# Designing a minibinder against a Metamycoplasmataceae thioredoxin family protein

The target is a thioredoxin family protein from Metamycoplasmataceae, or possibly one domain of it.

Target sequence: MFSLLKFKEAEEFIKNNPNNIIYLLFTTNWCGDCHMMMPICESVSYEYSNHDNISFIQVDAEEAGIFRKDSPYKVERVPTHVFIKNSKIRSIMYEYITKDIIINEIDQLRYEK

The site combines a helical stretch (Gly32, Asp33, His35, Met36, Pro39, Ile40, Ser43) with a loop (Tyr96, Ile97, Thr98) that leads into another helix at Lys99 and Asp100. The minibinder has 71 residues and meets this surface with two helices.

Starting binder: QSMVEIFISNYLKYRERILAFYARQYDKIVREYGGLSRLRNRLIRRLLRALESDLDALEIWYARKIIDELQ

Folding the sequences together gives this model.
């Protein structure tokens, strides 16, 4: 359910889909906490599989070259969970977060105006 | 060491981390809301449902990994 994209592809997707809610997940291959978190993130994606306007994107932070650089995504550690609506970053969360927290954030964005 | 054994070991390690996290949240709820038994119990029930959901996700993911390896 998560699509692994290069960072440029992810940025283009965000720009071209302003009506989508986007769960953007930054990971690395060496990240043990990413391995723990990924089953939970995948489970979330399955719960929204019938929602075409909610997208799940994964980016390798080292491949993107932003893990050690200033960026609007503030990828200071991994995993970094970025929630986007209307092509704007709405929240950023770090490391282990529960499925309940992720679902609550996505649903808040779904129902806001 | 086989990939199956690695997957089982990782599952058990991450399960323990998740359980430790929820044990800390449980202690926090009891400490902060111990005198408000109706609210405390509601928060504990919500916490236990969230724990079950996280553990189910972990279990299903590693079960798939193991099944794929055995084929």
């Amino acid at each position: 359910m998560f699509s692994l994209l290069k960072f440029k592809e992810a940025e283009e997707f965000i720009k071209n889909n302003p009506n989508n809610i986007i769960y953007l997940l930054f990971t690395t291959n060496w990240c043990g906490d990413c391995h723990m978190m990924m089953p939970i993130c995948e489970s979330v994606s399955y719960e929204y599989s019938n929602h075409d306007n909610i997208s799940f994107i994964q980016v390798d932070a080292e491949e993107a070259g932003i893990f050690r650089k200033d960026s609007p995504y503030k990828v200071e550690r991994v995993p970094t969970h970025v929630f986007i609506k209307n092509s704007k970053i709405r929240s950023i969360m770090y490391e282990y977060i529960t499925k309940d927290i992720i679902i609550n954030e996505i649903d808040q964005l779904r129902y806001e105006k | 060491q086989s990939m199956v054994e690695i997957f089982i070991s990782n599952y058990l390690k991450y399960r323990e981390r998740i359980l430790a996290f929820y044990a800390r949240q449980y202690d926090k709820i009891v400490r902060e809301y111990g005198g408000l038994s109706r609210l405390r119990n509601r928060l504990i029930r919500r916490l236990l449902r969230a724990l079950e959901s996280d553990l189910d996700a972990l279990e299903i993911w590693y079960a798939r990994k193991i099944i794929d390896e055995l084929q």

All structures and binding outcomes here are computed predictions, not experimental measurements. Each mutant is compared with the template, meaning the best design up to that point, and every mutation is in the binder.

## Helix 2 and the surface around the target's Ile40

Y62Q changes a helix 2 tyrosine that has no consistent contact with the target. Swapped into the template, it severely impairs predicted binding. The mutant has no reliable docked arrangement, and interface contacts don't explain why. The ring may support the binder's own fold.

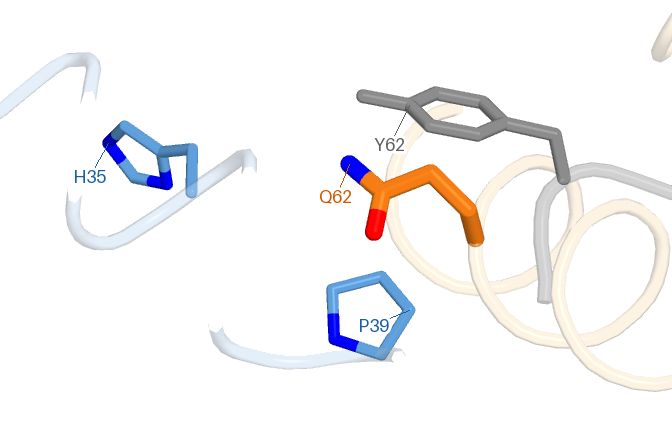
Y62Q with target His35 and Pro39, showing the old side chain in gray, the new one in orange and target residues in blue. Each close-up shows one of several predicted models, with close polar atoms joined by dashes; a bond that most other predictions lack is treated as absent in the text.

D54S shortens a well-connected side chain. The binder's Asp54 lies against the target's Ile40 and Thr98, and it hydrogen bonds to Tyr96 and the backbone of Lys99. The predicted outcome is a loss, with no convincing placement on the target. Serine can hydrogen bond, but it probably lacks the reach and the two oxygens needed to serve both partners.

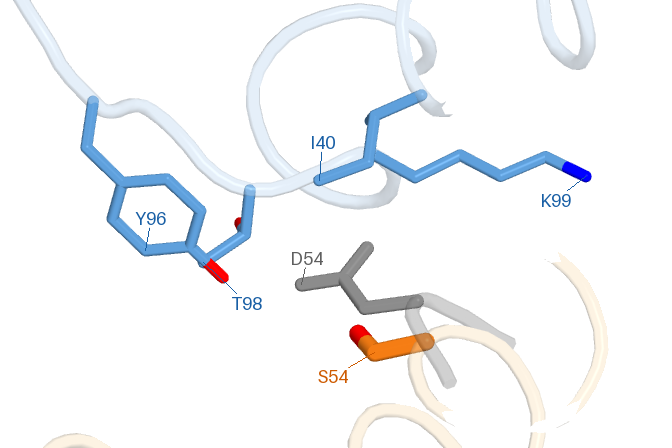
D54S laid onto the template's pose, with target Ile40, Tyr96, Thr98 and Lys99.

Next door, S53P replaces a serine that only grazes the target's Lys99. This seems to hurt modelled binding badly, and the complex becomes uncertain. Proline has no backbone NH to donate and tends to distort helices, so it may displace the neighbouring Asp54.

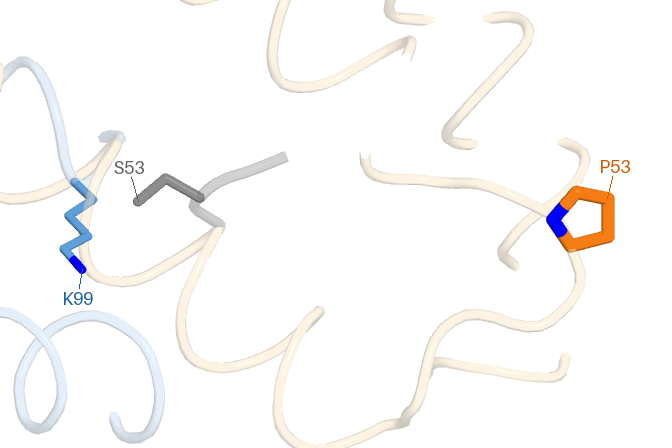
S53P laid onto the template's pose, with target Lys99.

## The two helices at the target's Met36 and Tyr96

Y14T mutates the helix 1 tyrosine that rests against the target's His35 and Met36. With it, predicted binding weakens. No dependable bound structure emerges. Threonine keeps a hydroxyl, but it likely covers too little of the surface the ring occupies.

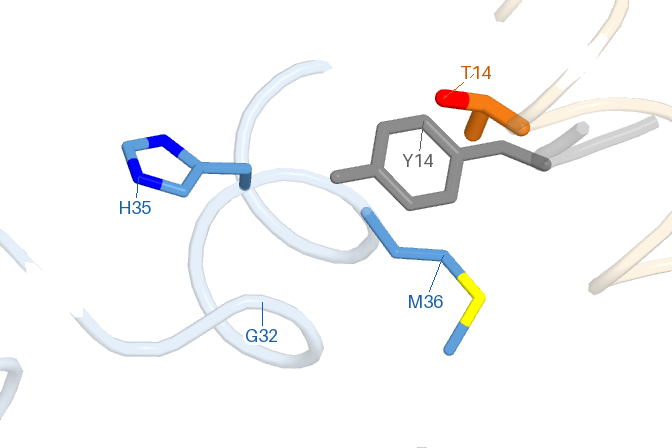
Y14T with target Gly32, His35 and Met36.

D54W puts tryptophan in place of the aspartate that hydrogen bonds to the target's Tyr96 and Lys99 backbone. The change greatly impairs expected binding, leaving the docking unresolved. An indole cannot reproduce a carboxylate's hydrogen bonding, and it may also be too large for the space.

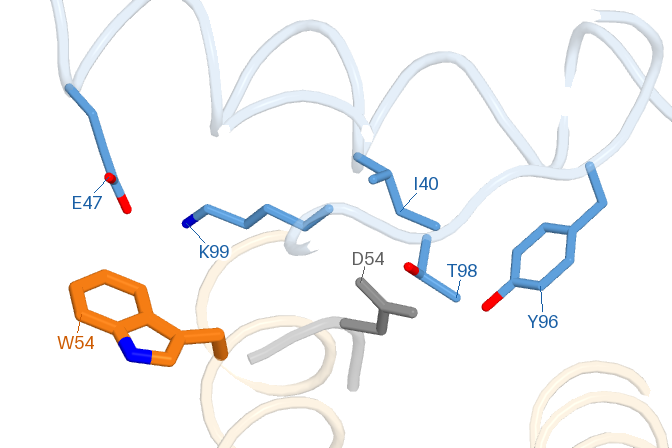
D54W laid onto the template's pose, with target Ile40, Glu47, Tyr96, Thr98 and Lys99.

Y22E alters a helix 1 tyrosine that just brushes the target's Tyr96 and Thr98. The computed result is a large loss, without a trustworthy binding mode. Such light contacts hardly account for that. Removing the ring may disturb local packing, and a negative charge may be costly here.

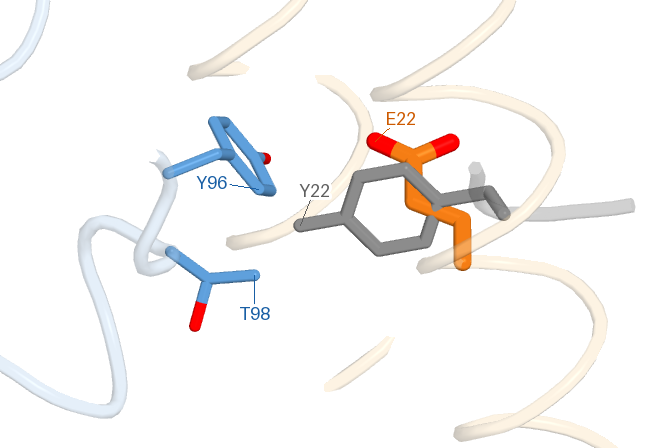
Y22E with target Tyr96 and Thr98.

D54V exchanges the aspartate between the target's Ile40 and its Tyr96 loop for a compact hydrophobe. It looks very damaging to predicted binding, and the mutant cannot be placed with confidence. Valine is close to aspartate in size, which suggests that filling the space is not enough without the polar contacts.

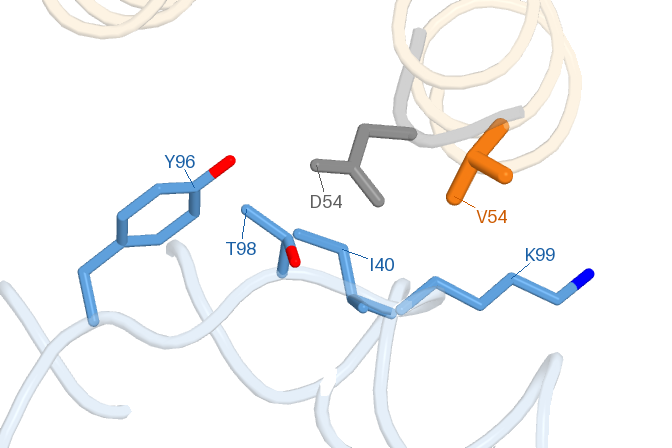
D54V laid onto the template's pose, with target Ile40, Tyr96, Thr98 and Lys99.

Y14F removes just the hydroxyl from the ring lying against the target's His35 and Met36. With Y14F, predicted binding improves, and this mutant becomes the template. Phe14 touches the same two residues, so no new partner at this position explains the gain. The tyrosine hydroxyl has no evident hydrogen bond to the target, and dropping it may avoid the cost of partly burying a polar group.

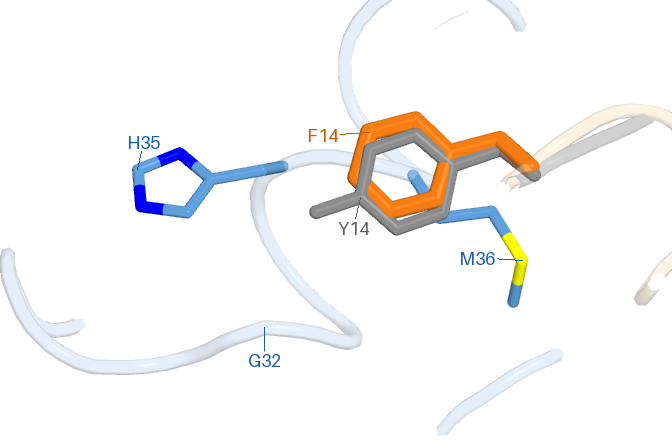
Y14F with target Gly32, His35 and Met36.

Y22L replaces a tyrosine that, in the Phe14 template, sits against the target's Thr98. The substitution impairs modelled binding. Leu22 makes no lasting target contact, and the binder shifts. Its Asn10 reaches Met36, while Phe14 leaves His35 and picks up Asp33 and Met37. The binder's Arg17 loses its contact with Met36, and Asp54 its contact with Thr98. A flat ring at position 22 may help seat the binder in a way leucine cannot.

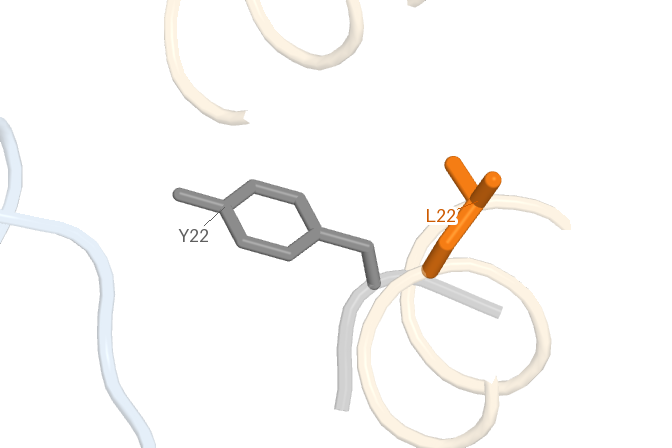
Y22L with the old binder laid onto the new pose and no target residue close enough to draw.

D54Y offers a phenol in place of the carboxylate that bonds to the target's Tyr96 and Lys99 backbone. The effect on predicted engagement is a heavy loss, with no credible docked structure. A hydroxyl at the end of a long ring is probably in the wrong place for those bonds. Small, hydrophobic and aromatic replacements all fall short, pointing to aspartate's particular geometry and charge.

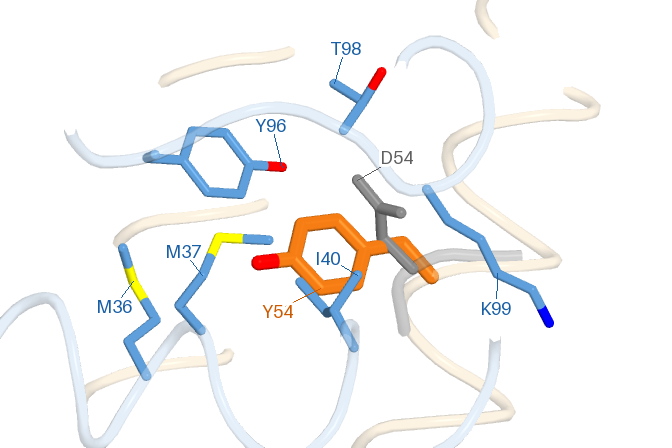
D54Y laid onto the template's pose, with target residues including Ile40, Tyr96, Thr98 and Lys99.

## Side chains over the target's His35 to Pro39

W61Y changes the helix 2 tryptophan that covers the target's Pro39. It seems about neutral for predicted binding, so the template keeps Trp61. Tyr61 still covers Pro39 and also reaches Glu42, while the binder's Tyr22 loses its contact with Thr98. Aromatic faces commonly stack well against proline, and either ring appears adequate here.

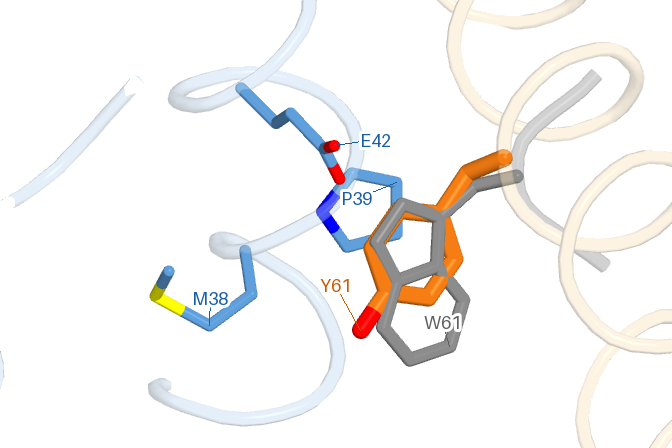
W61Y with target Met38, Pro39 and Glu42.

F14M trades the ring against the target's His35 and Met36 for a flexible chain. Computed binding weakens, although Met14 keeps both partners. Elsewhere, the binder's Arg17 gains a hydrogen bond to the Gly32 backbone, Ile18 meets Met36 and Arg64 meets Tyr46, while Asp54 loses touch with Thr98. The added contacts do not compensate, perhaps because methionine fits this patch less snugly than a rigid ring.

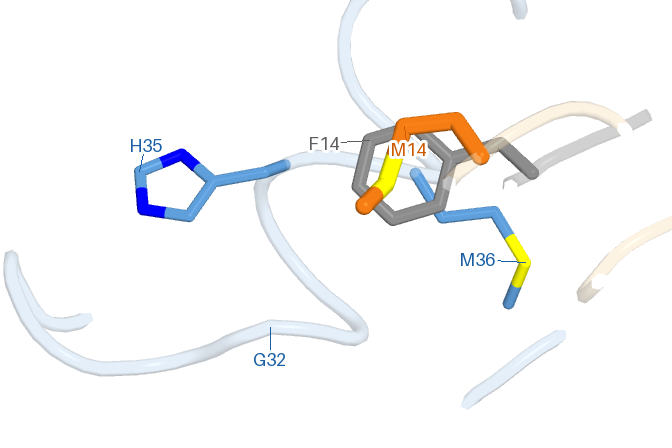
F14M with target Gly32, His35 and Met36.

F14L puts a branched hydrophobe where phenylalanine meets the same His35 and Met36 patch. It sharply impairs predicted binding, and no well-defined complex results. Taken with threonine and methionine, this suggests that the site prefers a broad aromatic face and that hydrophobicity alone is insufficient.

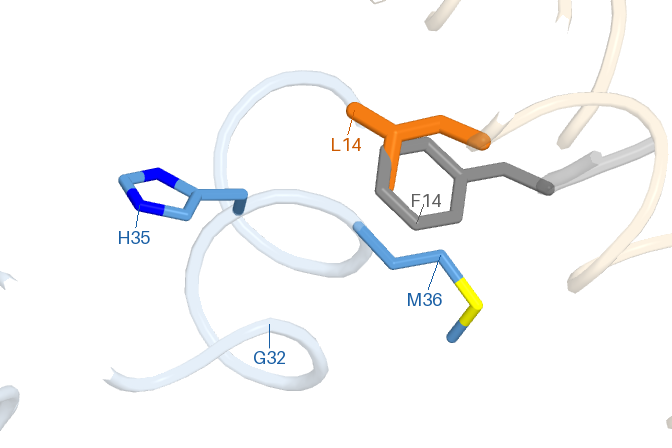
F14L with target Gly32, His35 and Met36.

## The periphery of the interface

Y22H gives a smaller, more polar ring to the position touching the target's Thr98. The predicted outcome is an improvement, and His22 joins Phe14 in the template. The histidine lies against the target's Tyr96 instead, and the binder's Phe21 gives up a contact with Thr98. Histidine keeps the flat ring that glutamate and leucine lack, and its smaller size may fit beside the loop better than tyrosine.

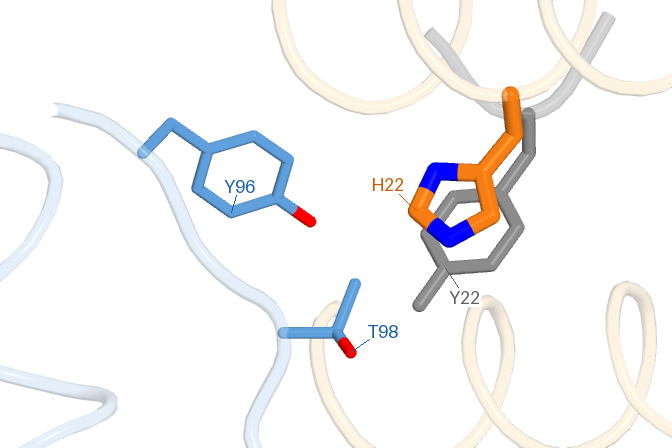
Y22H with target Tyr96 and Thr98.

V30I adds one carbon to a helix 1 valine with no persistent target contact. It appears neutral for modelled binding, and Val30 stays. Ile30 does not engage the target either, as might be expected for a conservative change away from the interface.

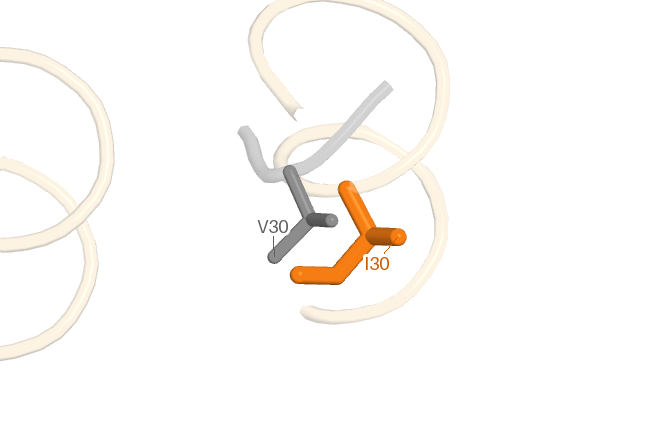
V30I, with no target residue close enough to draw.

A50S adds a hydroxyl to a helix 2 alanine that lightly touches the target's Asp100. With A50S, predicted binding improves, and the mutation is kept. Ser50 skims both Thr98 and Asp100. A small polar group may suit this polar rim, but no new hydrogen bond is evident and these faint contacts leave the reason uncertain.

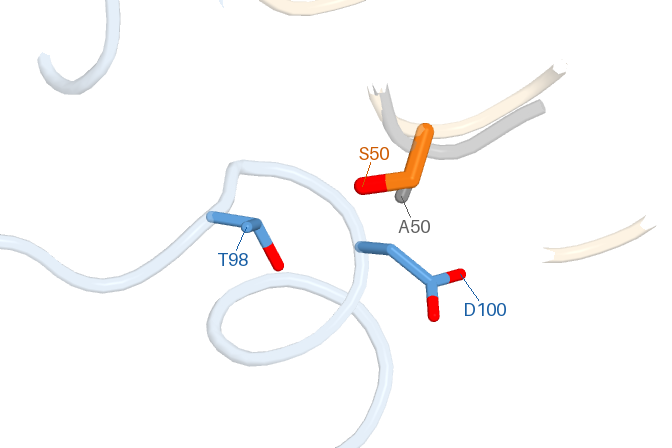
A50S with target Thr98 and Asp100.

The best design overall carries Y14F, Y22H and A50S. It is predicted to bind far better than the starting binder, with a confidently modelled interface.

Final binder: QSMVEIFISNYLKFRERILAFHARQYDKIVREYGGLSRLRNRLIRRLLRSLESDLDALEIWYARKIIDELQ

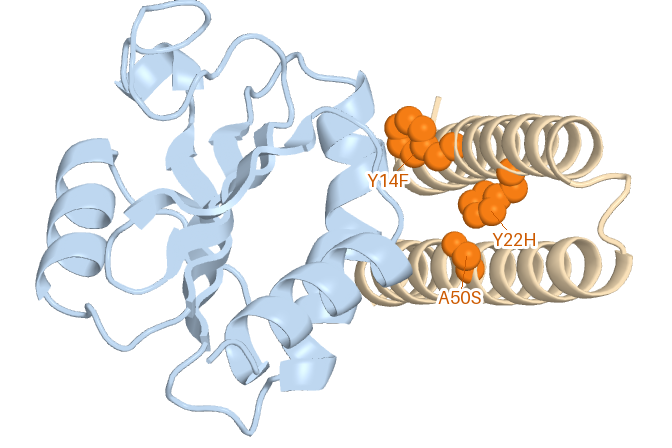
The whole final complex, with the target in pale blue, the binder in pale orange and side chains that differ from the start as orange spheres.

## What this target wants from a binder

The predictions favor an aspartate at binder position 54, nestled against the target's Ile40 and Thr98 and hydrogen bonded to Tyr96 and the Lys99 backbone. They also favor an aromatic ring at position 14 over His35 and Met36, preferably phenylalanine. Position 61 accepts tryptophan or tyrosine over Pro39.

The binder's Arg17 forms a salt bridge with the target's Asp33 and leans on Met36. Its Ile18 and Phe21 meet Tyr96, Ala57 meets Ile40, and Leu58 meets Pro39. These residues complete the modelled interface, but none is mutated here, so their preferences are untested.

At the edges, the predictions favor histidine at 22 and serine at 50, though neither is among the final model's main contacts. They argue against serine, valine, tyrosine or tryptophan at 54, the nonaromatic residues tried at 14 and 22, and proline at 53. They also disfavor glutamine in place of Tyr62, even though that tyrosine has no regular contact with the target.